# Mutating a nanobody against a phosphotransferase IIB component

The starting nanobody sits against helices and nearby loops of its target, the lichenan-specific phosphotransferase enzyme IIB component from Eubacteriales. All structures and binding effects here are computed, not measured.

Target: MYNIVLCCVSAVSSSVMVTKIKEACTRDNIKALVWSIGEAGLDLAWSEADVIMLTPQVRHLESKLKERQDRRIPVAVISDKDFAAMDGDAVLKQAIQLIEESKK

Starting nanobody: QVQLVESGGGLVQAGDSLRLSCAASGRTSSDNATGWFRQALGKEREFVAVIIPRIDLTYYTDSVKGRFTISRDNAKNTVYLQMNSLKPEDTAVYYCARPEFDYIGRIRGEENYAYWGQGTQVTVSS

Predicted starting complex, target first:
Amino acid sequence: MYNIVLCCVSAVSSSVMVTKIKEACTRDNIKALVWSIGEAGLDLAWSEADVIMLTPQVRHLESKLKERQDRRIPVAVISDKDFAAMDGDAVLKQAIQLIEESKK
Amino acid sequence: QVQLVESGGGLVQAGDSLRLSCAASGRTSSDNATGWFRQALGKEREFVAVIIPRIDLTYYTDSVKGRFTISRDNAKNTVYLQMNSLKPEDTAVYYCARPEFDYIGRIRGEENYAYWGQGTQVTVSS
Repeated sequence: MYNIVLCCVSAVSSSVMVTKIKEACTRDNIKALVWSIGEAGLDLAWSEADVIMLTPQVRHLESKLKERQDRRIPVAVISDKDFAAMDGDAVLKQAIQLIEESKK
Repeated sequence: QVQLVESGGGLVQAGDSLRLSCAASGRTSSDNATGWFRQALGKEREFVAVIIPRIDLTYYTDSVKGRFTISRDNAKNTVYLQMNSLKPEDTAVYYCARPEFDYIGRIRGEENYAYWGQGTQVTVSS
């Protein structure tokens, strides 16, 4: 099961994107847990996530998260294009590719 | 349930191309994941490629990247594996597979695929 975490300024601010990703998972019968956090939730999410997808509003967190040593998981920024379009299919594709490449 | 039939295998020489087909019938969604796996004599079955058409996801094992292309026809009932620049180490029985309709866990894991074809032999002579 894929554990996909979105990080934005708050858990509420990414709720539409989370919904779009969940809808994409349902249409393709993909076992995924999709949920969102703000920066304050990162420590709890880190132990469970297979990937952290940052919204453009919090792209500045990318370097900080990639420096963590306690558990290595992929971190990526959702493009401005995909976020503006609320493109759940594009974000799901990106998330799966990152997870699969990291777990080779 | 879902029935899968592979075709297009054969004997070819190194450097040749082949196109494999995976025809699906029965209770199926055209947007489901379809994977290709292969099993060489005396070896375990290994992942080759997967497509999830609706999200435009394709993923390949490293040894076939740039040589193999997985695709789907417009009718969405057939998935293809175009195999270019074939090598003797590509010799195997090739299987297509689909997950249980409920959910797929990890796209590379063969344990997440419930429906399998009978396989088609690909033999690449040196």

Numbering is sequential along each chain, with no antibody scheme. In CDR2, R54 forms salt bridges with target D28 and D89, while I55 and L57 lie along the target helix spanning D89 to Q97. In CDR3, I107 hydrogen-bonds through its backbone to target Y2 and E100, and R108 pairs with that glutamate.

## A to I at position 33, F to R at position 101

How does this mutant compare with the starting baseline?

It ranks better and becomes the baseline. In CDR1, I33 reaches target I30, where alanine made no lasting contact. In CDR3, R101 turns a glancing contact with target N29 into a backbone hydrogen bond. Either could contribute.

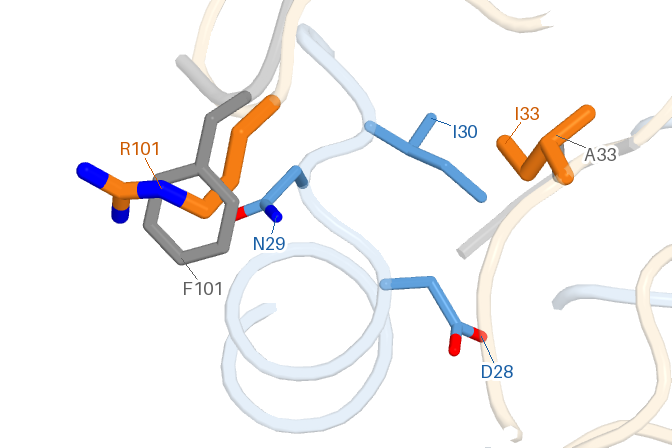
Mutations to I33 and R101 near target D28, N29 and I30, with old side chains gray, new ones orange and target residues blue. The close-ups each come from a single predicted structure, whose polar contacts are dashed; only those that persist from model to model count as bonds in the text.

## Y to N at position 59, I to D at position 104

What do two small polar residues bring?

A large predicted loss, with no reliable pose. Y59 had hydrogen-bonded to target E100 and E101, while I104 grazed target N29 through K31. Lost ring packing or a misplaced charge could be responsible.

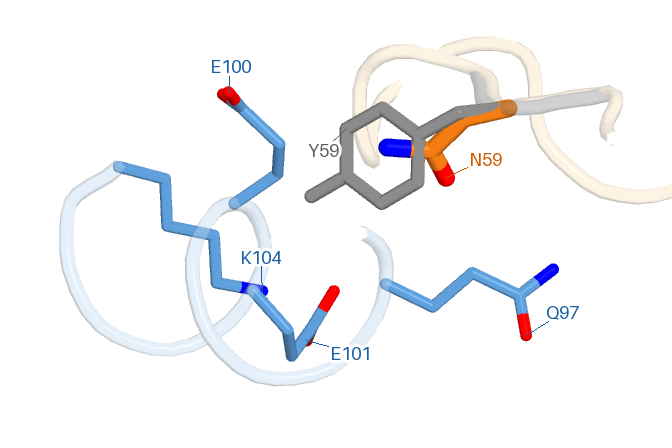
Y to N at position 59, overlaid on the earlier pose near target E100 and E101.

## R to P at position 54, I to V at position 55

How do these neighboring CDR2 mutations fare?

They rank far worse, and the nanobody cannot be confidently placed. Proline cannot form arginine's salt bridges with target D28 and D89, and valine offers less surface to target L92 and K93.

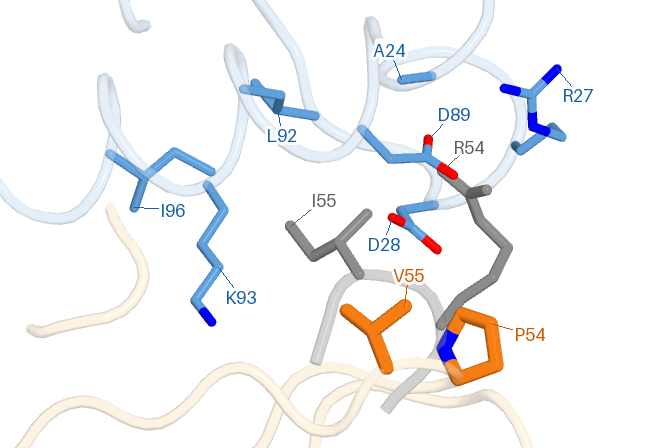
Mutations to P54 and V55, overlaid on the earlier pose near target D28, D89 and L92.

## I to A at position 104, R to Y at position 106

What if CDR3 trims one side chain and adds a ring?

The pair is predicted to boost binding and is kept. Y106 retains arginine's contacts with target Y2 and K103 and adds I99. Where isoleucine only brushed the target, A104 rests on its K31 and bonds to its M1 backbone. Nanobody Y103 gains backbone bonds to target N29 and K31, suggesting a better-seated loop.

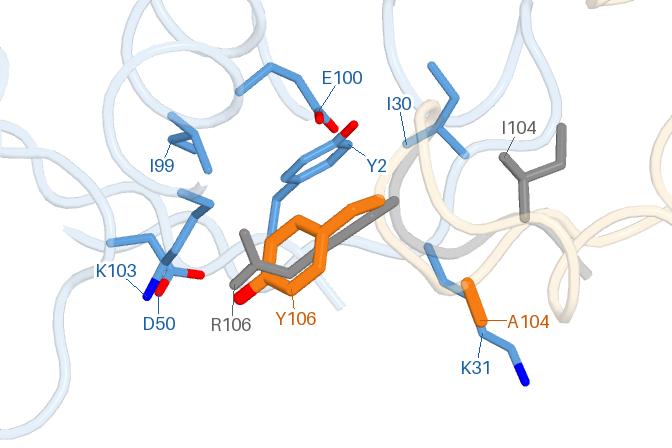
Mutations to A104 and Y106 near target Y2, K31, I99 and K103.

## R to D at position 54, I to L at position 107

What follows a charge reversal and an isomer swap?

Predicted binding falls sharply, leaving no dependable pose. D54 would face acidic target D28 and D89, so repulsion is plausible. Leucine might also disturb the backbone bonds I107 made to target Y2 and E100.

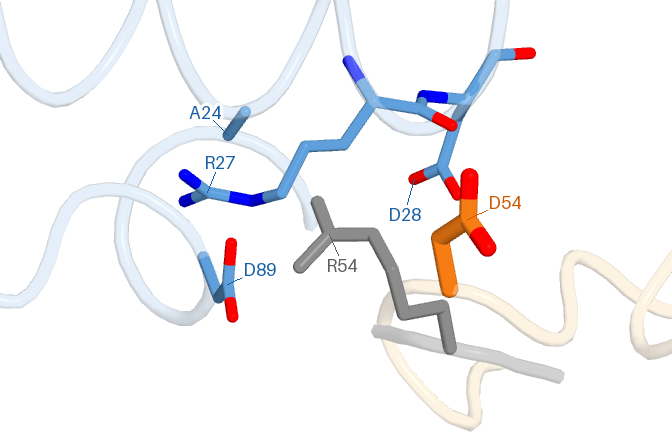
R to D at position 54, overlaid on the earlier pose near target D28 and D89.

## T to R at position 58, D to P at position 102

What happens at the interface's edge?

A predicted gain, and both mutations carry forward. As before, position 58 skims target Q97 and position 102 skims target N29 and K31. Nanobody R101 now leans on target N29, but the contacts explain little. Proline may stiffen CDR3.

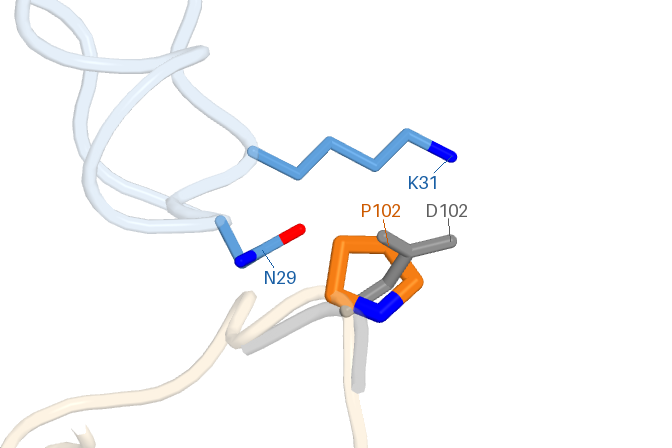
D to P at position 102 beside target N29 and K31.

## I to Y at position 52, L to R at position 57

How does CDR2 respond to larger residues?

The mutant ranks far worse, and its placement is uncertain. I52 lightly touched target D28, I30 and I96, while L57 lay against target K93, I96 and Q97. Tyrosine may crowd the interface, or that lysine may repel arginine.

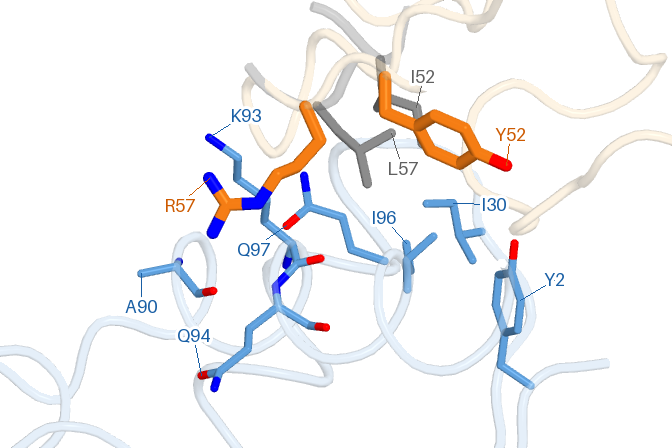
Mutations to Y52 and R57, overlaid on the earlier pose near target I30, K93 and I96.

## I to N at position 55, R to T at position 108

What comes of neutral polar residues here?

A large predicted loss. N55 abandons isoleucine's packing against target D89, L92 and K93 to hydrogen-bond with D28. T108 hydrogen-bonds to target E100 but cannot form arginine's salt bridge. The new bonds seem poor compensation.

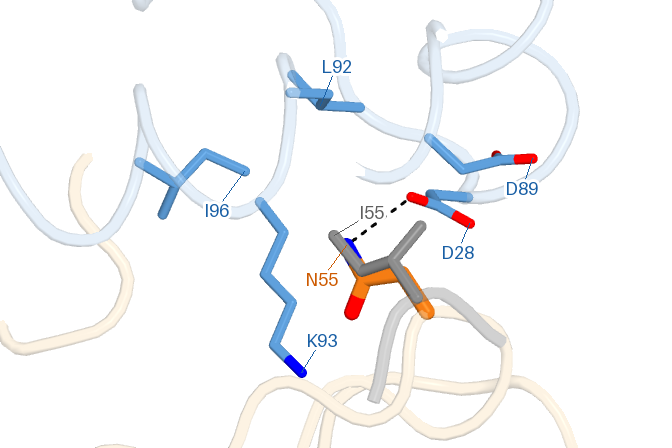
I to N at position 55 near target D28, D89, L92 and K93.

## R to N at position 54, Y to G at position 106

Where does an amide paired with glycine rank?

Far worse than the baseline. N54 hydrogen-bonds to target D28, but both of arginine's salt bridges disappear. G106 makes a backbone bond to target E100, yet has no side chain to cover target Y2, I99 and K103.

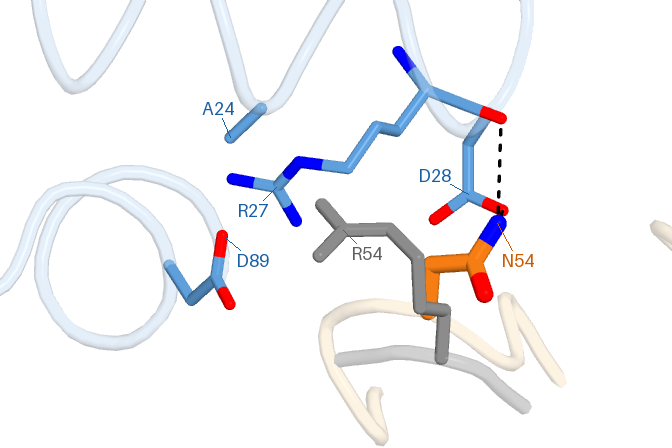
R to N at position 54 near target R27, D28 and D89.

## R to S at position 54, Y to R at position 106

What if arginine leaves one site and returns to another?

This is predicted to diminish binding greatly. S54 offers only a hydrogen bond to target D28, apparently too short to reach D89 as well. R106 still contacts target I99 and E100 but loses Y2 and K103.

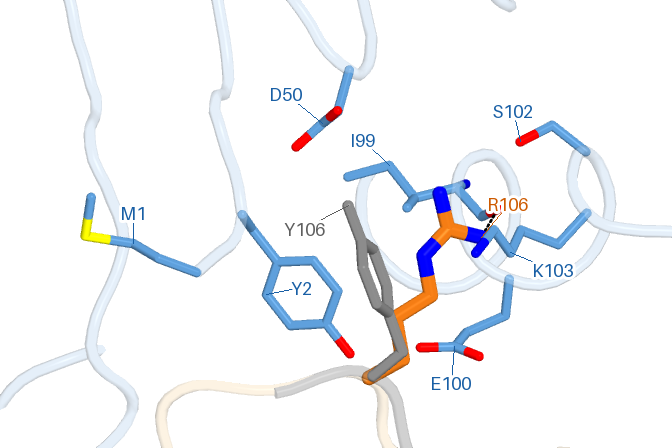
Y to R at position 106 near target Y2, I99, E100 and K103.

## I to S at position 55, Y to L at position 59

How do serine and leucine compare?

They rank worse. S55 holds target K93 but releases D89 and L92, and nanobody R54 loses its bridge to target D89. L59 still touches target E100 but lacks a hydroxyl to bond with E101.

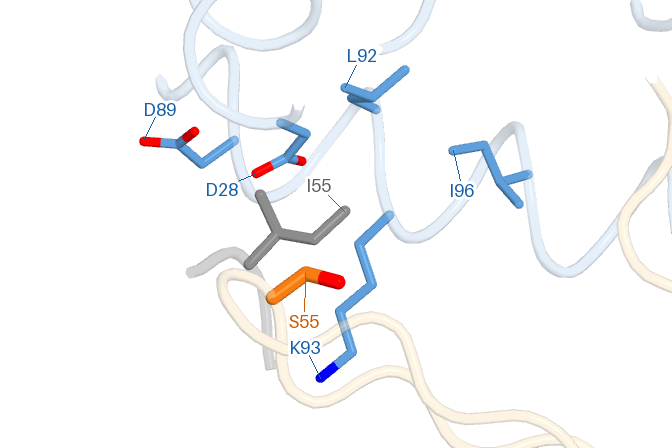
I to S at position 55 near target D89, L92 and K93.

## Y to F at position 103, G to D at position 109

What if CDR3 drops a hydroxyl and adds an acid?

The mutant ranks better, making it the baseline. F103 preserves the backbone bonds to target N29 and K31 and now meets Y2, which may suit a less polar ring. Position 109 makes no persistent target contact before or after, though an indirect contribution is possible.

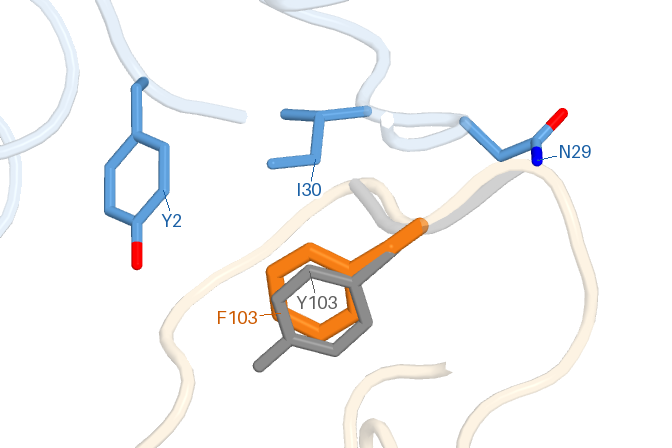
Y to F at position 103 near target Y2, N29 and I30.

## L to F at position 57, Y to D at position 59

What does shifting the aromatic ring do?

It brings a predicted loss. F57 touches target K93, I96 and Q97, as leucine did. D59 loses tyrosine's hydrogen bonds to target E101 and may be repelled by this acidic patch. Nanobody R108 also loses its bridge to target E100.

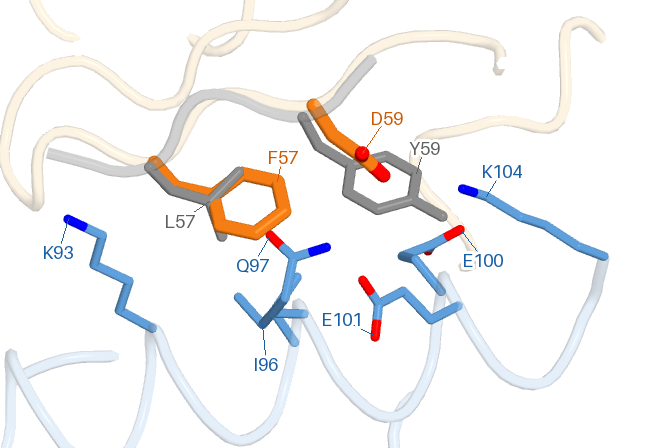
Mutations to F57 and D59 near target K93, Q97, E100 and E101.

## Y to N at position 59, Y to F at position 106

What results from replacing these two tyrosines?

Predicted binding is about unchanged, so the baseline stays. N59 hydrogen-bonds to target Q97 and E101, while F106 keeps tyrosine's partners and adds target D50 and E100. Tolerance of N59 here suggests that D104 drove their earlier joint loss, though the background differs.

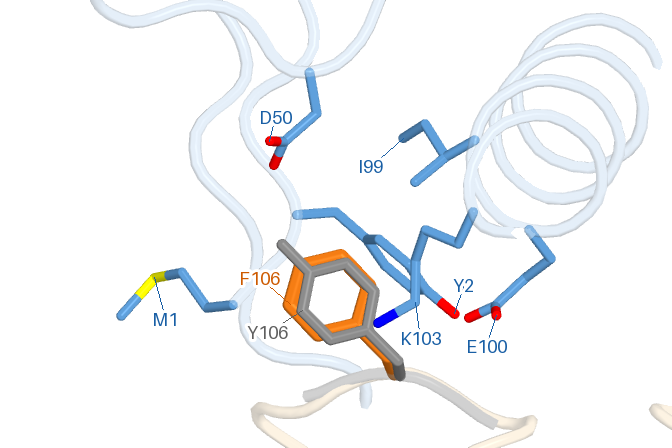
Y to F at position 106 near target Y2, D50, I99 and K103.

## F to Y at position 103, R to Y at position 108

And from introducing two tyrosines?

The design ranks far worse. Y103 keeps its backbone bonds but leaves target Y2. Y108 lies against target E100 and K103 without arginine's polar bonds, and nanobody I107 loses its bond to target Y2. Earlier baselines carried Y103, so position 108 is the likelier cause.

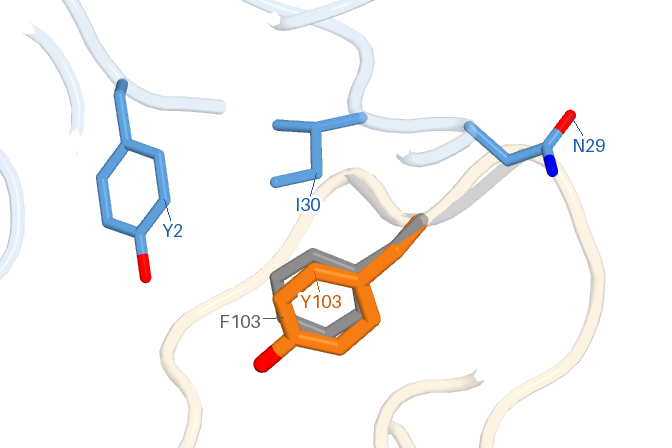
F to Y at position 103 near target Y2, N29 and I30.

## D to E at position 31, P to L at position 102

Do longer side chains matter here?

The ranking barely moves, and neither mutation is kept. E31 loses a faint contact with target D28. L102 settles against target N29 and K31 while nanobody R101 releases that asparagine, perhaps an even trade.

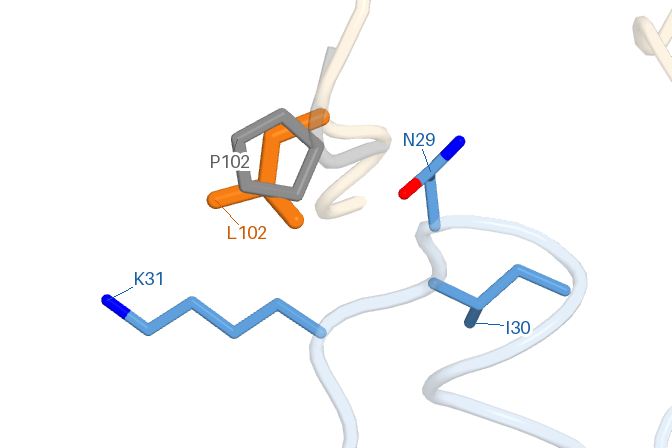
P to L at position 102 near target N29, I30 and K31.

## What this target wants from a binder

The best design is the mutant that introduced F103 and D109, also carrying I33, R58, R101, P102, A104 and Y106. It ranks far better than the start, with a confidently predicted interface.

Final nanobody: QVQLVESGGGLVQAGDSLRLSCAASGRTSSDNITGWFRQALGKEREFVAVIIPRIDLRYYTDSVKGRFTISRDNAKNTVYLQMNSLKPEDTAVYYCARPERPFAGYIRDEENYAYWGQGTQVTVSS

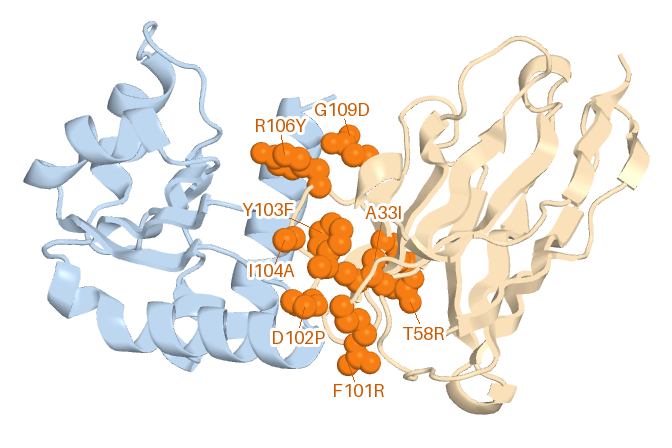
The final complex, with the target pale blue, the nanobody pale orange and mutated side chains as orange spheres.

In CDR2, the predictions favor a long, positive R54 between target D28 and D89, hydrophobic I55 and L57 along the helix, and acidic D56 opposite target K93. Position 59 appears to prefer a neutral hydrogen-bond donor for target E101.

In CDR3, they favor rings at 103 and 106 against target Y2, a small residue at 104, and backbone bonds from 103 and 107. Arginine is preferred at 108 beside target E100, although one mutant loses that salt bridge without a net penalty. In CDR1, I33 adds hydrophobic contact with target I30.

The predictions disfavor replacing R54 or R108, shrinking I55, and placing acids at 59 or 104. Because every mutation comes paired with another, these single-position preferences remain inferences.